Q: The target is a type II toxin-antitoxin system RelE/ParE family toxin from Lachnospiraceae.

Target sequence: MFGGNAALATSLFARINAMQQASVIKDIVMMPTFHFHKLSGNMDGFFAIDVKTRRDLWRIIIQPLDENEEPYDPCNIDEIAGVVRIVEVKEVSKHYE

Starting minibinder: HIRLKANDEISESMFNKLLMLMTRRYGLSKEFDEDGKHYFLFKTPRGKRYLYRYGDDFFNKIT

A: All structures and outcomes here are computed predictions about the interface, untested by experiment.

Q: What do the binder substitutions M14I and K17V do?

A: Both lie in the binder's helix, where M14 rests against target I16, V89 and V92, and K17 grazes target W58 and V92. The predicted effect is positive, and this becomes the working design. I14 touches target V92, while V17 meets target M1 and A9. Compact nonpolar side chains probably suit this greasy surface, though neither substitution can be credited alone.

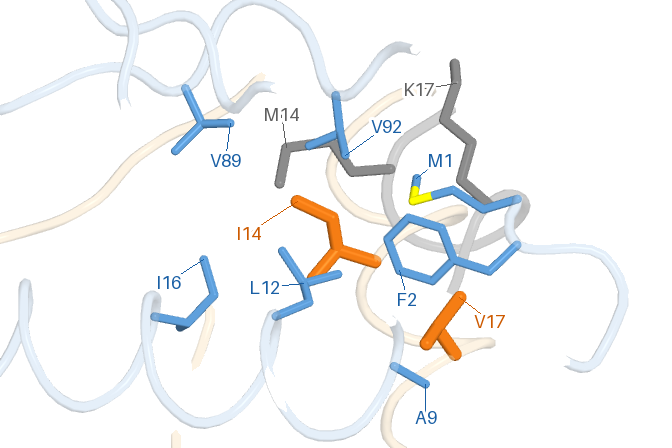
M14I and K17V are shown with old side chains gray, new ones orange, and target residues, including M1, A9, I16 and V92, blue. The close-ups each come from a single predicted structure, whose polar contacts are dashed; the discussion ignores those that don't recur across predictions.

Q: What about L21V, further along the helix?

A: Binder L21 touches target A9 and F13. This step has a positive predicted effect and is kept. V21 holds the same partners, and binder I14, L18 and F59 gain contacts with target V89, I16 and Q20, respectively. The shorter side chain may let the helix settle more comfortably.

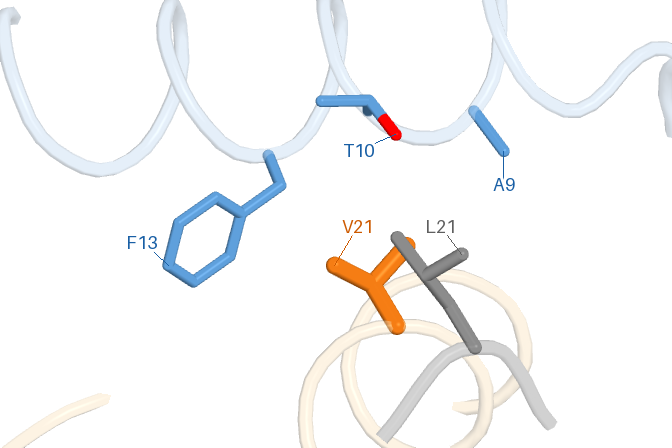
L21V is shown beside target A9, T10 and F13.

Q: And D8V with N60L?

A: Neither binder D8, in the first strand, nor N60, in the fifth, has a steady target partner. The predicted effect is strongly positive, so both substitutions join the working design. The binder shifts position, with V8 lying against target V89, K90 and E91, and L60 just brushing target I16. Binder L4 and A6 also reach target V89. Replacing a negative charge near target E91 with a strand-favoring residue could explain this, but the contributions are not separated.

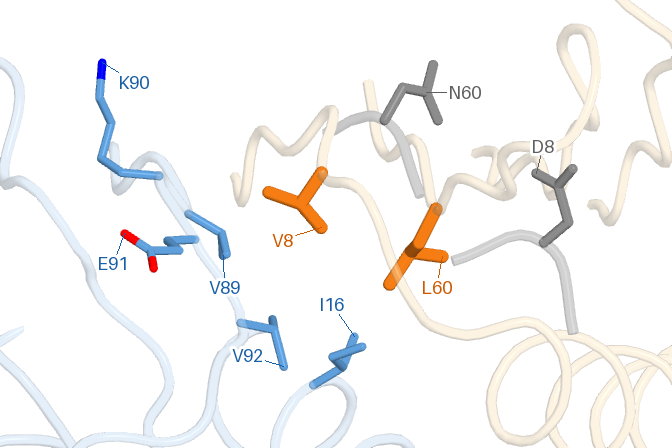
D8V and N60L appear near target I16, V89, K90 and E91, with the old binder overlaid on the new pose.

Q: How do S13T and I62V fare?

A: In the binder, helix residue S13 hydrogen-bonds to target N5, and fifth-strand I62 touches target I16. The predicted effect is neutral, leaving the working design unchanged. T13 touches target N5 without the hydrogen bond, and V62 only skims target Q20, so the lost interactions seem dispensable.

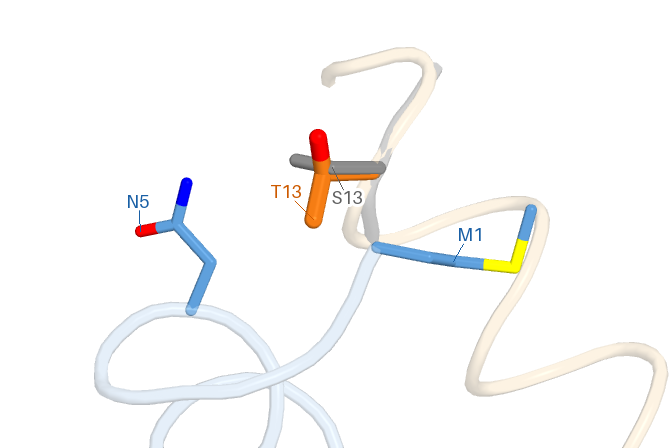
S13T is shown near target M1 and N5.

Q: What happens with R3K and V17T?

A: Binder R3, in the first strand, forms a salt bridge with target E69 and backbone hydrogen bonds with target R85 and V87. Binder V17 touches target A6 and A9. Predictions show essentially no change, and neither is kept. K3 preserves those bonds and adds target I86, while T17 retains target A9. Similar charge at one site and similar shape at the other probably suffice.

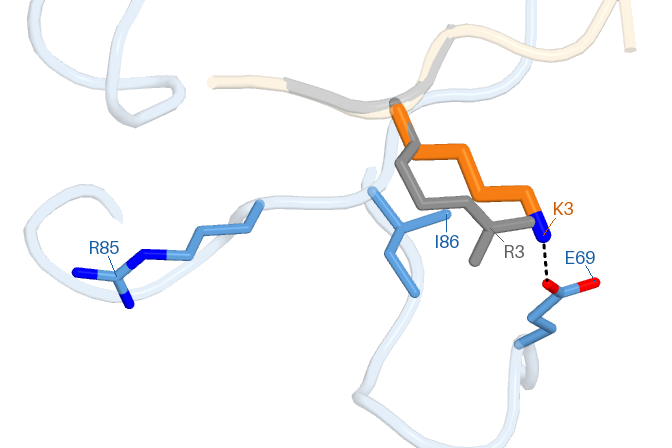
R3K is shown with target E69, R85 and I86.

Q: What does L4E do?

A: Binder L4 extends from the first strand toward target M19, Q20, V87 and V89. The predicted effect is negative, so leucine stays. E4 touches target I16, M19 and Q20 but loses both valines. Placing a charge in this largely nonpolar site is probably costly.

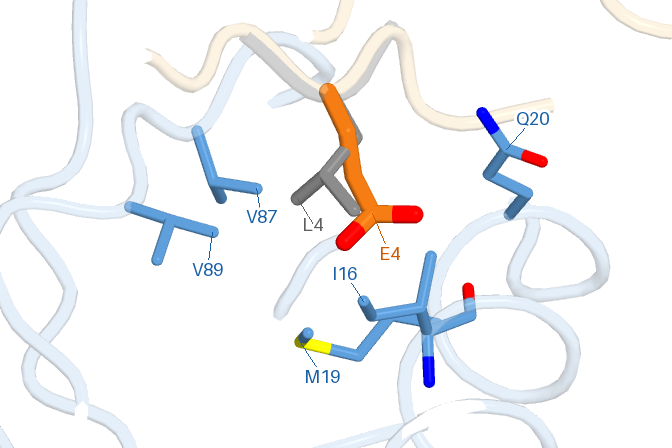
L4E is shown among target I16, M19, Q20, V87 and V89.

Q: And I14L together with R49H?

A: In the working design, I14 now touches target A9 and W58, and fourth-strand R49 hydrogen-bonds to target N17 and Q20. The pair comes out negative in prediction and is dropped. L14 trades target W58 for L12, H49 bonds only to target Q20, and binder L18 loses target F13. Altered helix packing, the missing bond, or both could be responsible.

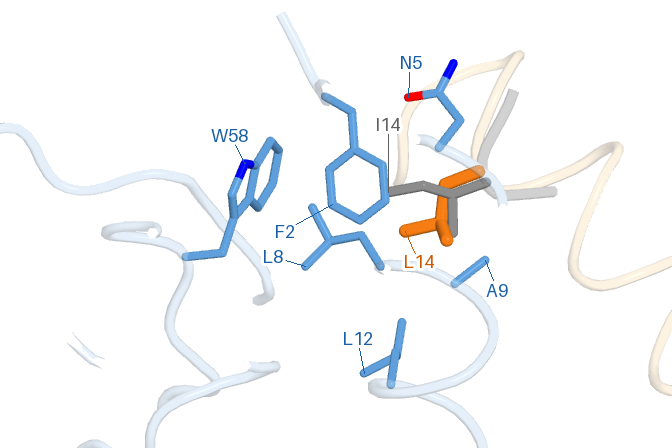
I14L is shown near target A9, L12 and W58.

Q: How about L4W?

A: This again replaces the binder leucine that meets target M19, Q20, V87 and V89. Its predicted effect is negative, and it is set aside. W4 keeps those partners, adds target I28 and I62, and hydrogen-bonds to the target M19 backbone. However, binder K5 loses packing against target E69, and the binder's own I62 leaves target I16. The bulky ring may disturb the surrounding fit.

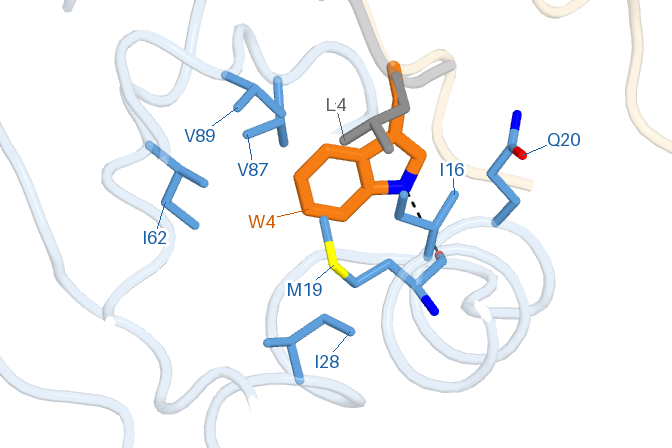
L4W is shown among target M19, Q20, I28, I62, V87 and V89.

Q: What comes of K5Y and L18M?

A: Binder K5, in the first strand, forms a salt bridge with target E69, touches E88 and pairs with the backbone of V87 and V89. Binder L18, in the helix, contacts target F13. The prediction is about level, so the working design stands. Y5 keeps the backbone pairing, hydrogen-bonds to target E69 and adds I86, while M18 adds target A9. These contacts may offset the lost salt bridge.

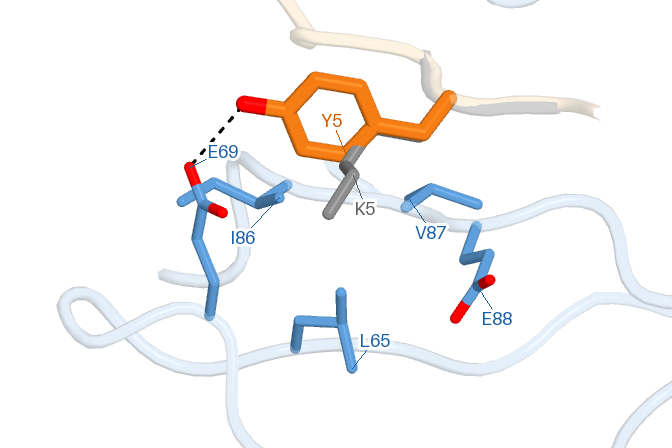
K5Y is shown beside target E69, I86, V87 and E88.

Q: What if R3K comes with R49V?

A: Binder R3 bonds to target E69, R85 and V87, and binder R49 to target N17 and Q20. Here the predicted effect is negative, and neither carries forward. K3 keeps its bonds, but V49 has no stable partner, although binder M20 gains target F2. Losing the hydrogen bonds at position 49 is a plausible cause, though not isolated.

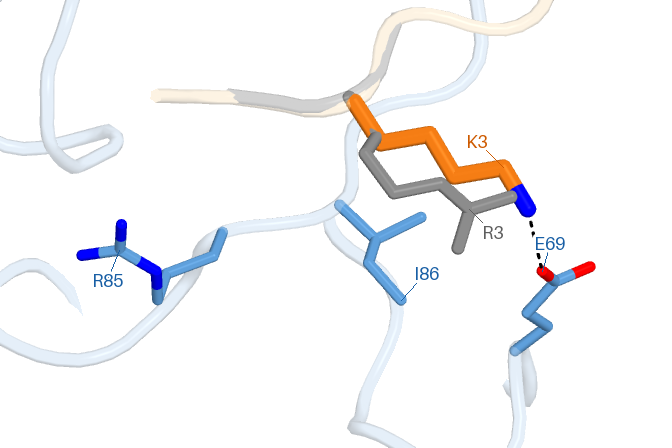
R3K is drawn against target E69, R85 and I86.

Q: And the step combining I2V and L18K?

A: Binder I2, in the opening loop, nestles among target A22, V24, I25, I28, R85 and V87, while binder L18 touches target F13. A strongly negative predicted effect rules the pair out. V2 keeps a backbone bond to target A22 but loses I25 and I28. K18 still meets target F13, while binder Y26 loses it, and binder S13 and V17 also shed interactions. An underfilled pocket and a charge beside the aromatic ring may both contribute.

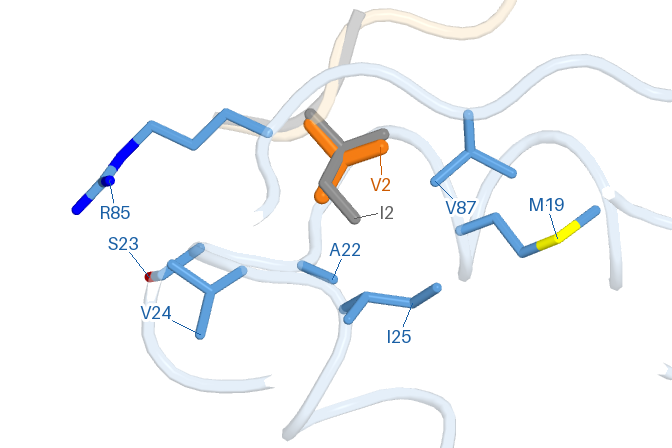
I2V is shown among target A22, V24, I25, R85 and V87.

Q: What do V8F and R46N do?

A: Binder V8 lies against target V89, K90 and E91, and binder loop residue R46 against target Q20. The predicted effect is neutral, and neither is adopted. F8 adds target V92, and N46 adds a hydrogen bond to target Q21. There seems to be room for a ring, but the contacts do not explain why nothing is gained.

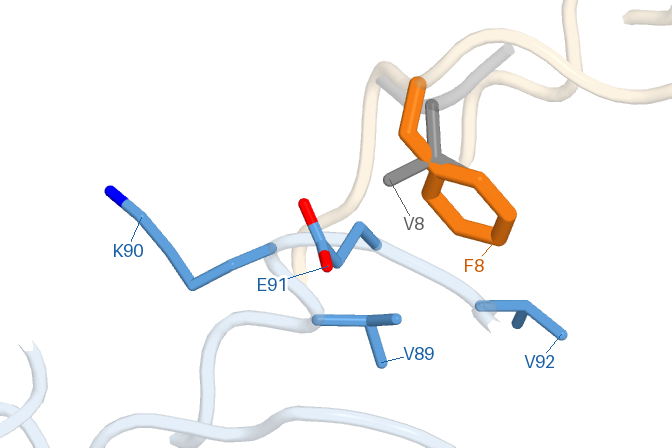
V8F is shown beside target V89, K90, E91 and V92.

Q: How does R49V fare alongside Y54D?

A: In the binder's fourth strand, R49 bonds to target N17 and Q20, while Y54 has no lasting target contact. The step is predicted to be negative and is discarded. Neither new residue steadily engages the target. The lost bonds are again suspect, though D54 might also unsettle the binder's sheet.

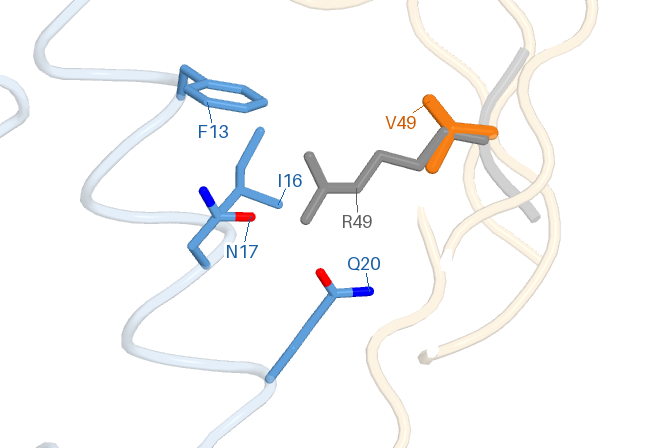
R49V is shown near target F13, I16, N17 and Q20.

Q: What about V8G with R46Q?

A: Binder V8 contacts target V89, K90 and E91, and binder R46 contacts target Q20. The predicted effect is strongly negative, so the working design holds. Both replacements only graze the target, and binder S13, I14 and R25 lose packing too. Glycine removes the side chain and may loosen the strand, though R46Q could share the blame.

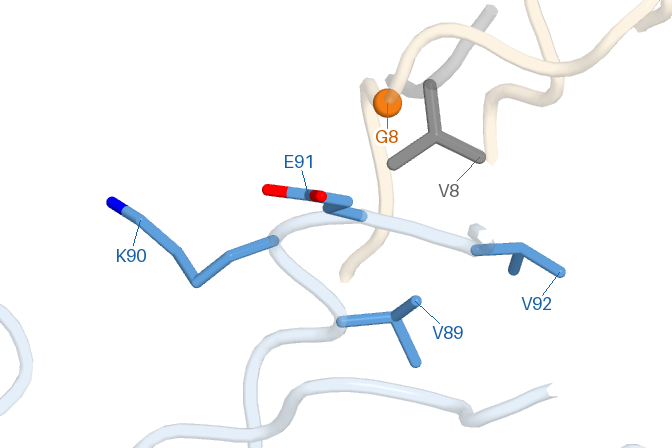
V8G is shown beside target V89, K90, E91 and V92.

Q: And L4F with R46N?

A: Binder L4 meets target M19, Q20, V87 and V89, and binder R46 also touches that Q20. Prediction gives a negative effect, and both are left behind. F4 keeps the same partners, and N46 hydrogen-bonds to target Q21 and the Q20 backbone. The contacts do not explain the decline, though an awkward aromatic fit would be consistent with L4W.

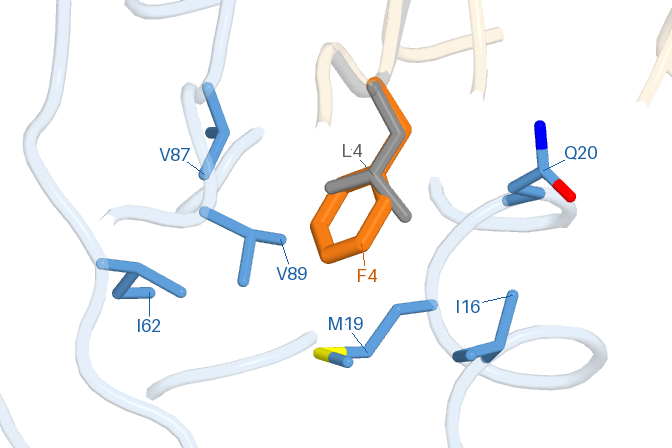
L4F is shown among target M19, Q20, V87 and V89.

Q: What happens with H1R and R3K?

A: H1, at the binder's tip, touches target Q21, and binder R3 bonds to target E69, R85 and V87. The predicted effect is negligible, and neither is retained. R1 adds a hydrogen bond to the target Q21 backbone, while K3 preserves the existing bonds. A bond at a potentially mobile chain end may be worth little.

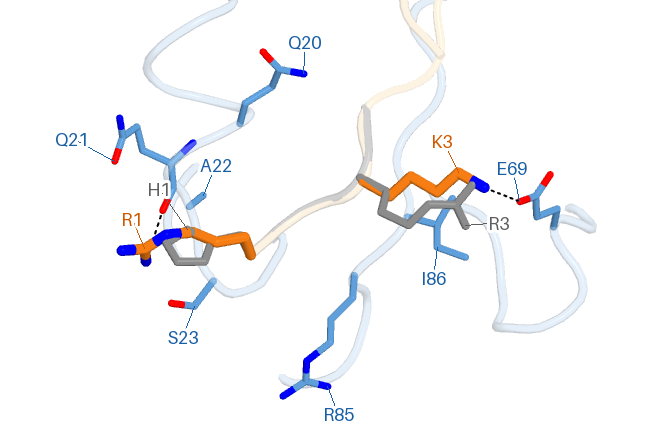
H1R and R3K are shown with target Q21, E69 and R85.

Q: Which design is best overall?

A: The working design carrying M14I, K17V, L21V, D8V and N60L, which is predicted to be far better than the start, with a confidently modelled interface.

Its sequence: HIRLKANVEISESIFNVLLMVMTRRYGLSKEFDEDGKHYFLFKTPRGKRYLYRYGDDFFLKIT

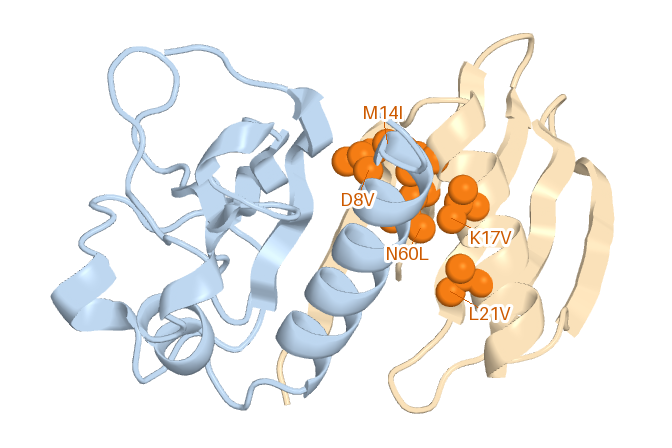
The whole complex shows the target in pale blue and the binder in pale orange, with side chains changed from the start as orange spheres.

Q: What does this target want from a binder?

A: The predictions favor a first strand whose positions 3 and 5 pair with the backbone of target R85, V87 and V89, with side chains able to bond to target E69. Around these, they favor binder isoleucine at 2, leucine at 4 and a nonpolar residue, valine or phenylalanine, at 8. On the binder's helix, they favor compact I14, V17 and V21 and a nonpolar position 18, covering the surface around target A9 and F13. Arginine at binder position 49 supplies hydrogen bonds to target N17 and Q20.

They disfavor glutamate or tryptophan at binder position 4. Paired substitutions also suggest avoiding phenylalanine there, a shorter residue at 2, glycine at 8, lysine at 18 and the loss of R49.